Side-chain replacements in a nanobody directed at an RQC domain

The nanobody covered a largely helical surface of an RQC domain protein from Bacillota, where acidic side chains lay among hydrophobic ones and loops adjoined the helices. All structures and outcomes came from computational prediction, and none was confirmed by experiment.

Target sequence: MSRRVNRIPVVLDTGNVKELFPEDIKMILRAADMCIMKAARNMLAKILKGSKDKKVLELKLDECPAYGYYHNMKLADIMHYIDWMIDEDYLRIEYEGRLPLLVFSDEGWAIEKETFAQELYQQFCLDVKENNPRVIHKLIKVNRKVILRILDIIEEEGNKEFIPCLEAYKKIETKRIGRRIIEVEKTIKDKV

Starting nanobody: QVQLVESGGGSVQAGGSLRLSCAASGSISSIEYMAWFRQAPGKGREGVAVIGSSSYYADAVKGRFTISQDNAKNTLYLQMNSLKPEDTAMYYCAAALSPLSPDKLFRSNRYLYWGQGTQVTVSS

Residues were numbered sequentially along each chain, without an antibody numbering scheme. Initially, the binder's CDR1 serines hydrogen-bonded to target Glu114, Gln118 and Arg149, while CDR3 reached from Glu19 and Pro22 to Tyr90 and Glu107. Each variant was compared with the template, the best design up to that point.

1. The way I see it, p.Ser98Met was a large predicted loss for binding. The binder's Ser98, in CDR3, had rested against target Glu107, whereas the variant could not be placed reliably. A longer, nonpolar side chain may have fitted poorly beside that carboxylate.

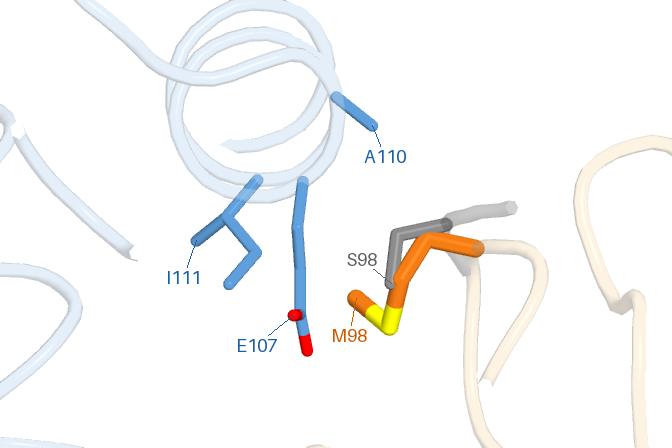
Replacement p.Ser98Met near target Glu107, Ala110 and Ile111, with the old side chain gray, the new one orange and target residues blue. Each close-up shows one of several predicted models, with close polar atoms joined by dashes; the description keeps to bonds found in a majority of the models.

2. In our computational screen, p.Ser98Tyr was predicted to weaken binding greatly. Tyrosine retained a hydroxyl, yet no dependable complex emerged. Together with the methionine result, this suggested limited room beside target Glu107.

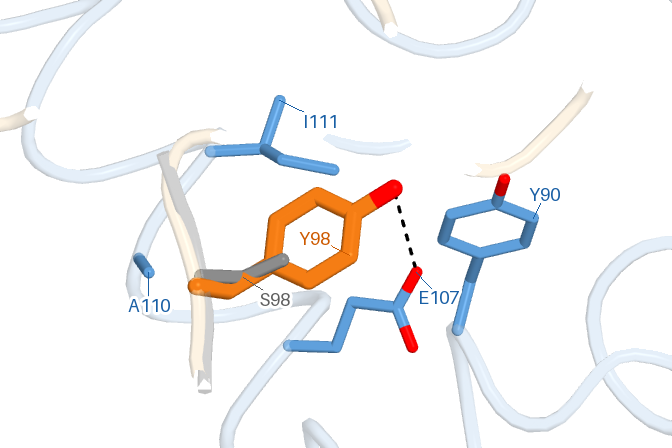
Replacement p.Ser98Tyr with target Tyr90, Glu107, Ala110 and Ile111.

3. Once p.Arg110Lys was introduced, the nanobody became a far weaker binder in the prediction. Arg110, in CDR3, had formed salt bridges with target Glu88 and Glu107, hydrogen-bonded to the Glu88 backbone and lain against Tyr90. Lysine kept the charge but left the binding arrangement uncertain, so the broad guanidinium group, able to engage several partners at once, probably mattered.

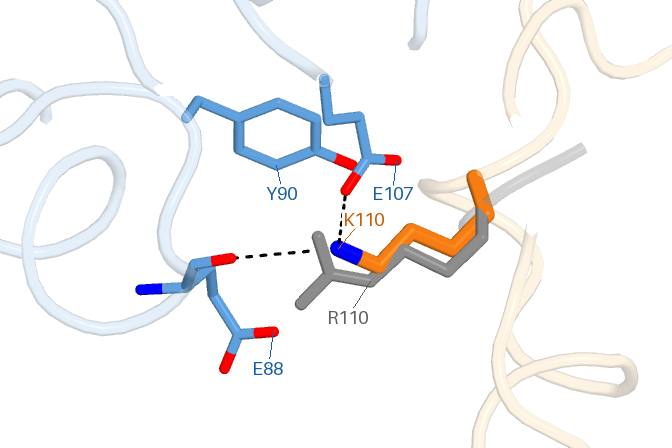
Replacement p.Arg110Lys with target Glu88, Tyr90 and Glu107.

4. I read p.Gly26His as a predicted loss for binding. Gly26, in CDR1, had only grazed target Glu156, and the variant had no trustworthy placement. So faint a contact explained little, although the loop may have needed glycine's backbone freedom.

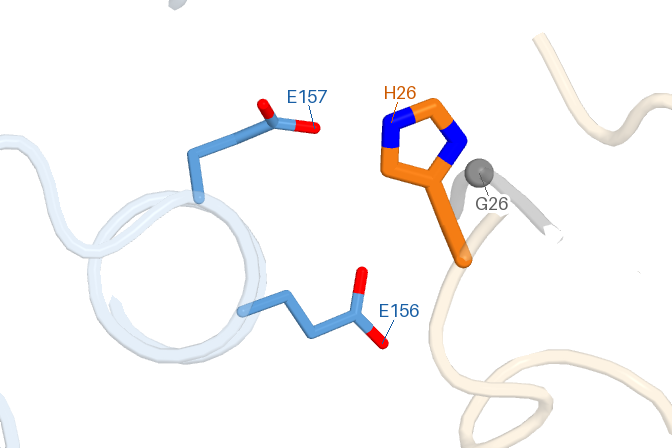
Replacement p.Gly26His with target Glu156 and Glu157.

5. In our screen, p.Asn109Leu with p.Arg110Ser was predicted to weaken binding greatly. The binder's Asn109 had contacted target Glu19 and made a backbone hydrogen bond to Tyr90. No convincing complex was obtained. Removal of the Arg110 salt bridges was a plausible cause, but the two replacements could not be separated.

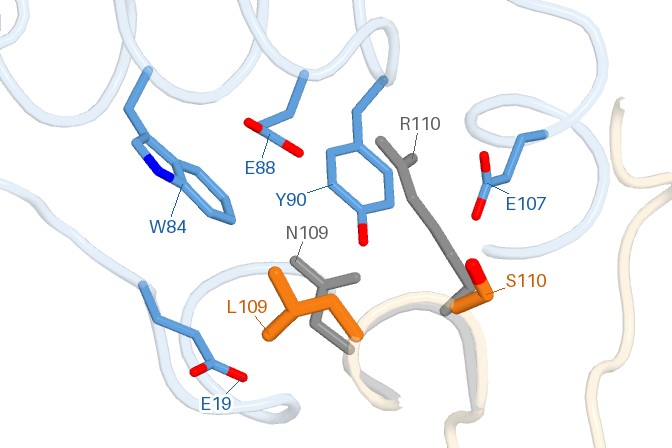
Replacements p.Asn109Leu and p.Arg110Ser laid onto the template's pose, with target Glu19, Trp84, Glu88, Tyr90 and Glu107.

6. With p.Arg107Tyr introduced, the nanobody was expected to bind far more weakly. Arg107, in CDR3, had only brushed target Glu88, yet the variant's position became uncertain. The contacts did not account for this, though a bulky ring might have disturbed the loop.

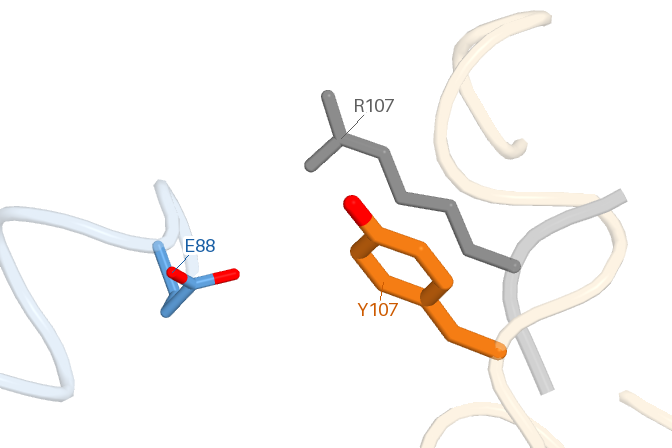
Replacement p.Arg107Tyr with target Glu88.

7. As I see it, p.Asn109Ile was a non-event for predicted binding. Isoleucine exchanged asparagine's contacts for glancing ones with target Glu19, Leu20, Trp84 and Tyr90, and binder Ser30 lost its hydrogen bond to Glu114. This partly hydrophobic patch apparently tolerated a nonpolar residue without rewarding it, and the template was retained.

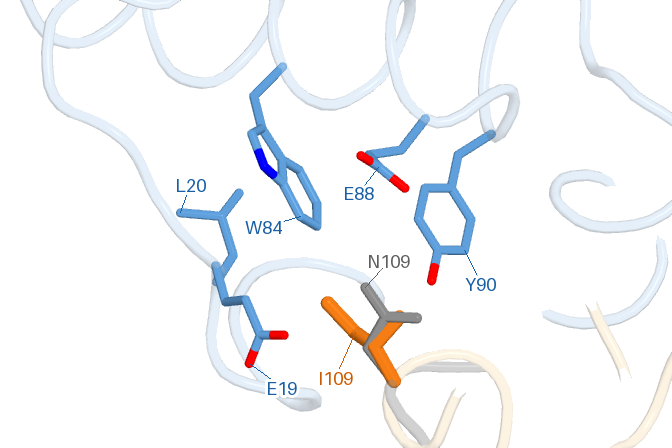
Replacement p.Asn109Ile with target Glu19, Leu20, Trp84, Glu88 and Tyr90.

8. In our screen, p.Leu100Thr was predicted to leave binding essentially unchanged. Both side chains at this CDR3 position merely skimmed target Glu107, suggesting a peripheral role. Elsewhere, binder Asn109 gained contact with target Trp84, and binder Lys104 lost its salt bridge to Asp89. The replacement was not kept.

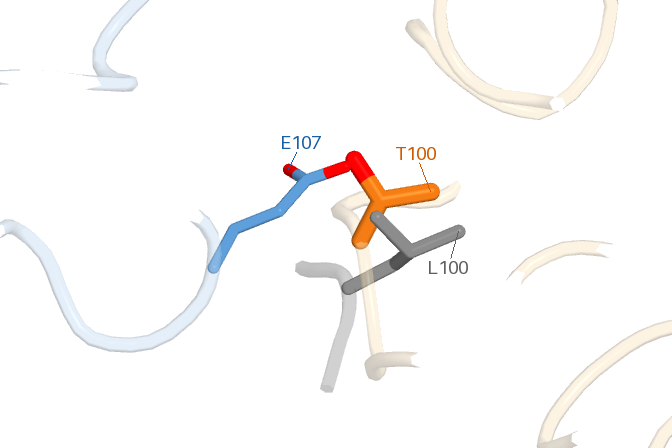
Replacement p.Leu100Thr with target Glu107.

9. Once p.Ser27Pro was introduced, the modelled nanobody bound neither more tightly nor more weakly. In CDR1, serine's hydrogen bond to target Gln118 gave way to a backbone bond to Arg149 and packing against Ile153 and Glu156. Binder Ser30 also bonded to Arg149. Gains and losses seemingly balanced, and the template stood.

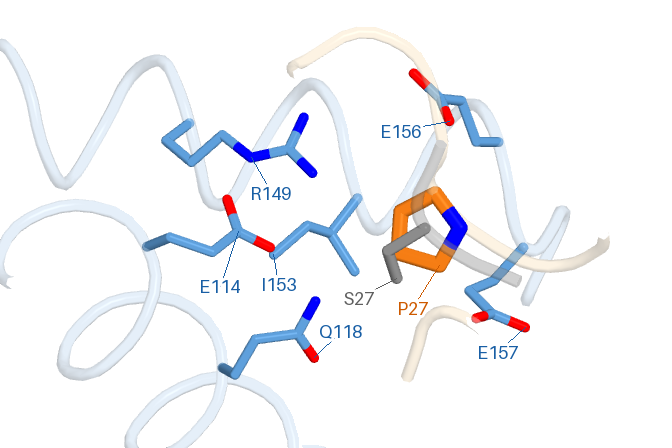
Replacement p.Ser27Pro with target Gln118, Arg149, Ile153 and Glu156.

10. To my eye, p.Leu112Ile was a large predicted gain for binding. In CDR3, leucine had contacted target Pro22 and Ile111, while isoleucine kept only Ile111. Binder Gln1 gained a backbone hydrogen bond to target Glu157, and Ser27 settled against Ile153 and Glu156, although Asn109's earlier contacts and the Lys104 salt bridge disappeared. Branching nearer the backbone may have reseated the binder, since local contacts alone did not explain the gain. This variant became the template.

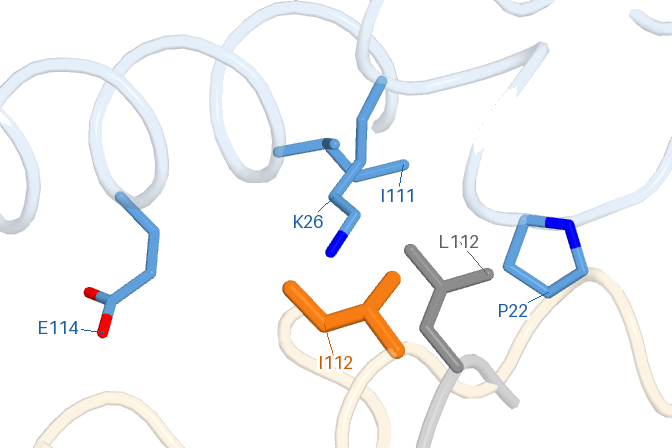
Replacement p.Leu112Ile with target Pro22, Lys26, Ile111 and Glu114.

11. In our screen, p.Asn109His was predicted to strengthen binding. In the new template, asparagine had hydrogen-bonded to target Glu19 and the Leu20 backbone and touched Pro22 and Ile25. Histidine kept the Glu19 bond, nestled against Glu19, Ile25, Trp84 and Tyr90, and made a backbone bond to Tyr90. A polar ring plausibly suited these acidic and aromatic neighbours. Binder Ser108 gained a bond to target Glu19 and Ile112 reached Lys26, while the Arg107 salt bridge to Glu19 and the Arg110 bond to Tyr90 were lost. Histidine was carried forward.

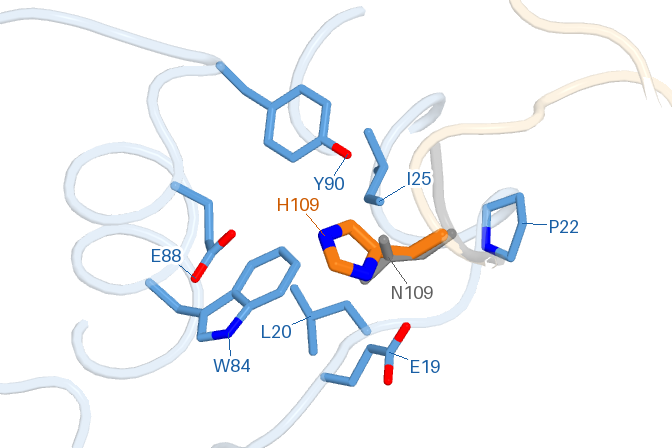
Replacement p.Asn109His with target Glu19, Ile25, Trp84 and Tyr90.

12. After p.Lys104Arg was introduced, the nanobody was expected to bind about as well as before. The CDR3 lysine had scarcely reached target Glu88, whereas arginine formed salt bridges with Asp89 and Glu107. Such pairs can yield little when exposed to water, which may have applied here. The template kept lysine.

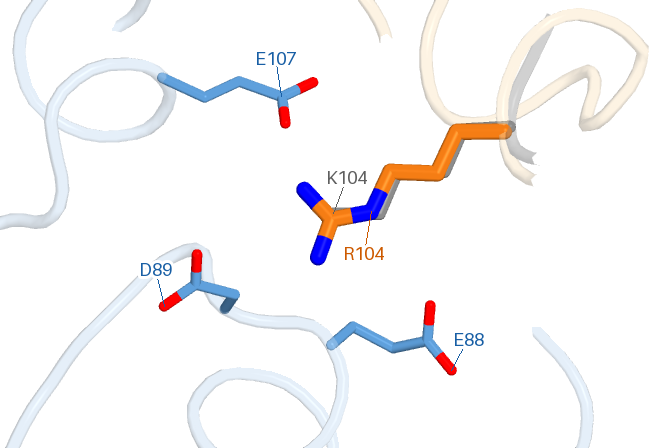
Replacement p.Lys104Arg with target Glu88, Asp89 and Glu107.

13. In my reading, p.Pro99Lys was a predicted gain for binding. Neither residue at this CDR3 position touched the target consistently, so contacts offered no explanation. A freer backbone or added positive charge near an acidic surface might have helped. The replacement joined the template.

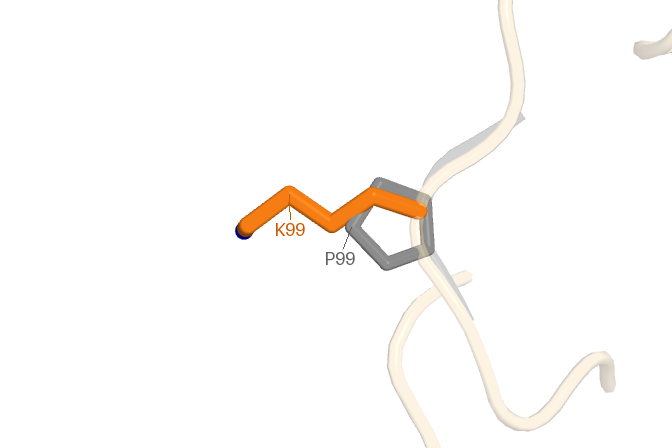
Replacement p.Pro99Lys, with no target residue close enough to be drawn.

14. In our screen, p.Tyr33Val with p.Arg107Gln was predicted to strengthen binding. Position 33, in CDR1, had no lasting target contact before or after. The salt bridge that binder Arg107 now made with target Glu88 dwindled to a faint touch from glutamine, while His109 gained packing against Glu88 and lost its hydrogen bond to Glu19. That salt bridge therefore appeared dispensable, but neither replacement could be credited alone. Both were kept.

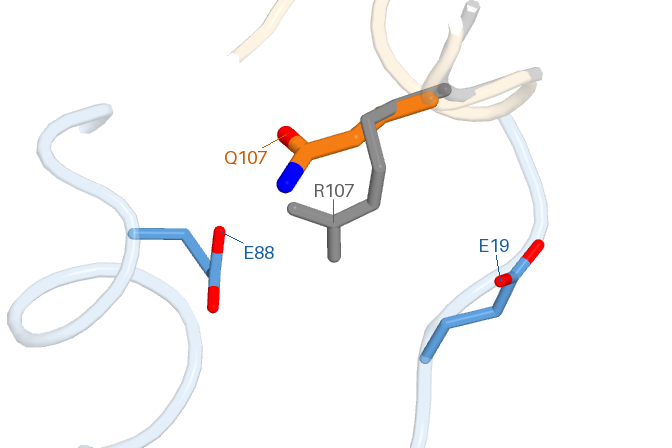
Replacement p.Arg107Gln with target Glu19 and Glu88.

15. Once p.His109Asp was introduced, the nanobody became a far weaker binder in the prediction. Histidine had lain among target Glu19, Ile25, Trp84, Glu88 and Tyr90, hydrogen-bonding to the last. The variant sat differently on the target, with aspartate just grazing Lys26 and Gln118. Repulsion from the two glutamates and loss of the ring were likely causes, and histidine was retained.

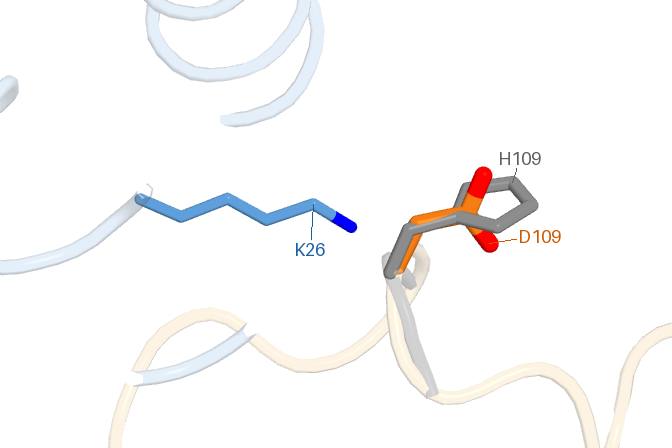
Replacement p.His109Asp near target Lys26, with the template laid onto the new pose.

The best design overall was variant 14, carrying p.Tyr33Val, p.Pro99Lys, p.Arg107Gln, p.Asn109His and p.Leu112Ile. It had a confidently modelled interface and was predicted to bind far better than the starting nanobody.

Final nanobody: QVQLVESGGGSVQAGGSLRLSCAASGSISSIEVMAWFRQAPGKGREGVAVIGSSSYYADAVKGRFTISQDNAKNTLYLQMNSLKPEDTAMYYCAAALSKLSPDKLFQSHRYIYWGQGTQVTVSS

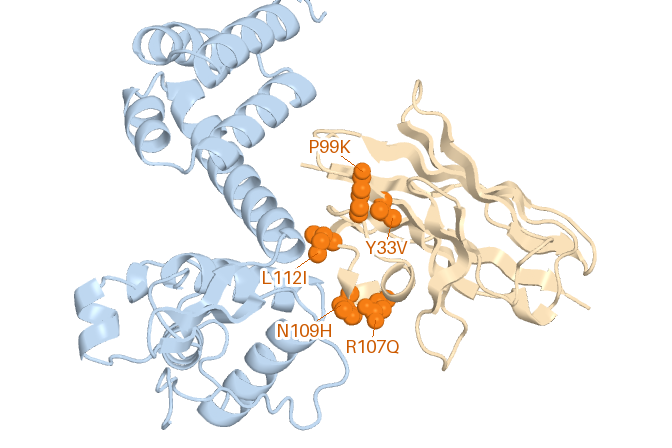
The final complex, with the target pale blue, the binder pale orange and side chains differing from the start as orange spheres.

For this target, the predictions favored a CDR3 with arginine at 110 bridging target Glu88 and Glu107, histidine at 109 against Trp84 and Tyr90, isoleucine at 112 against Lys26 and Ile111, and a small serine at 98 beside Glu107. Binder Leu97 and Tyr113, never varied, covered target Glu114. In CDR1, serines 27, 29 and 30 supplied hydrogen bonds to target Glu114, Gln118, Arg149 and Glu156, although proline was tolerated at 27. Away from direct contact, lysine at 99 was favored, as was valine at 33 paired with glutamine at 107. The predictions argued against bulk at binder position 98, histidine at 26, tyrosine at 107, aspartate at 109 and even lysine at 110. Although the surface was acidic, extra salt bridges did not by themselves improve predicted binding.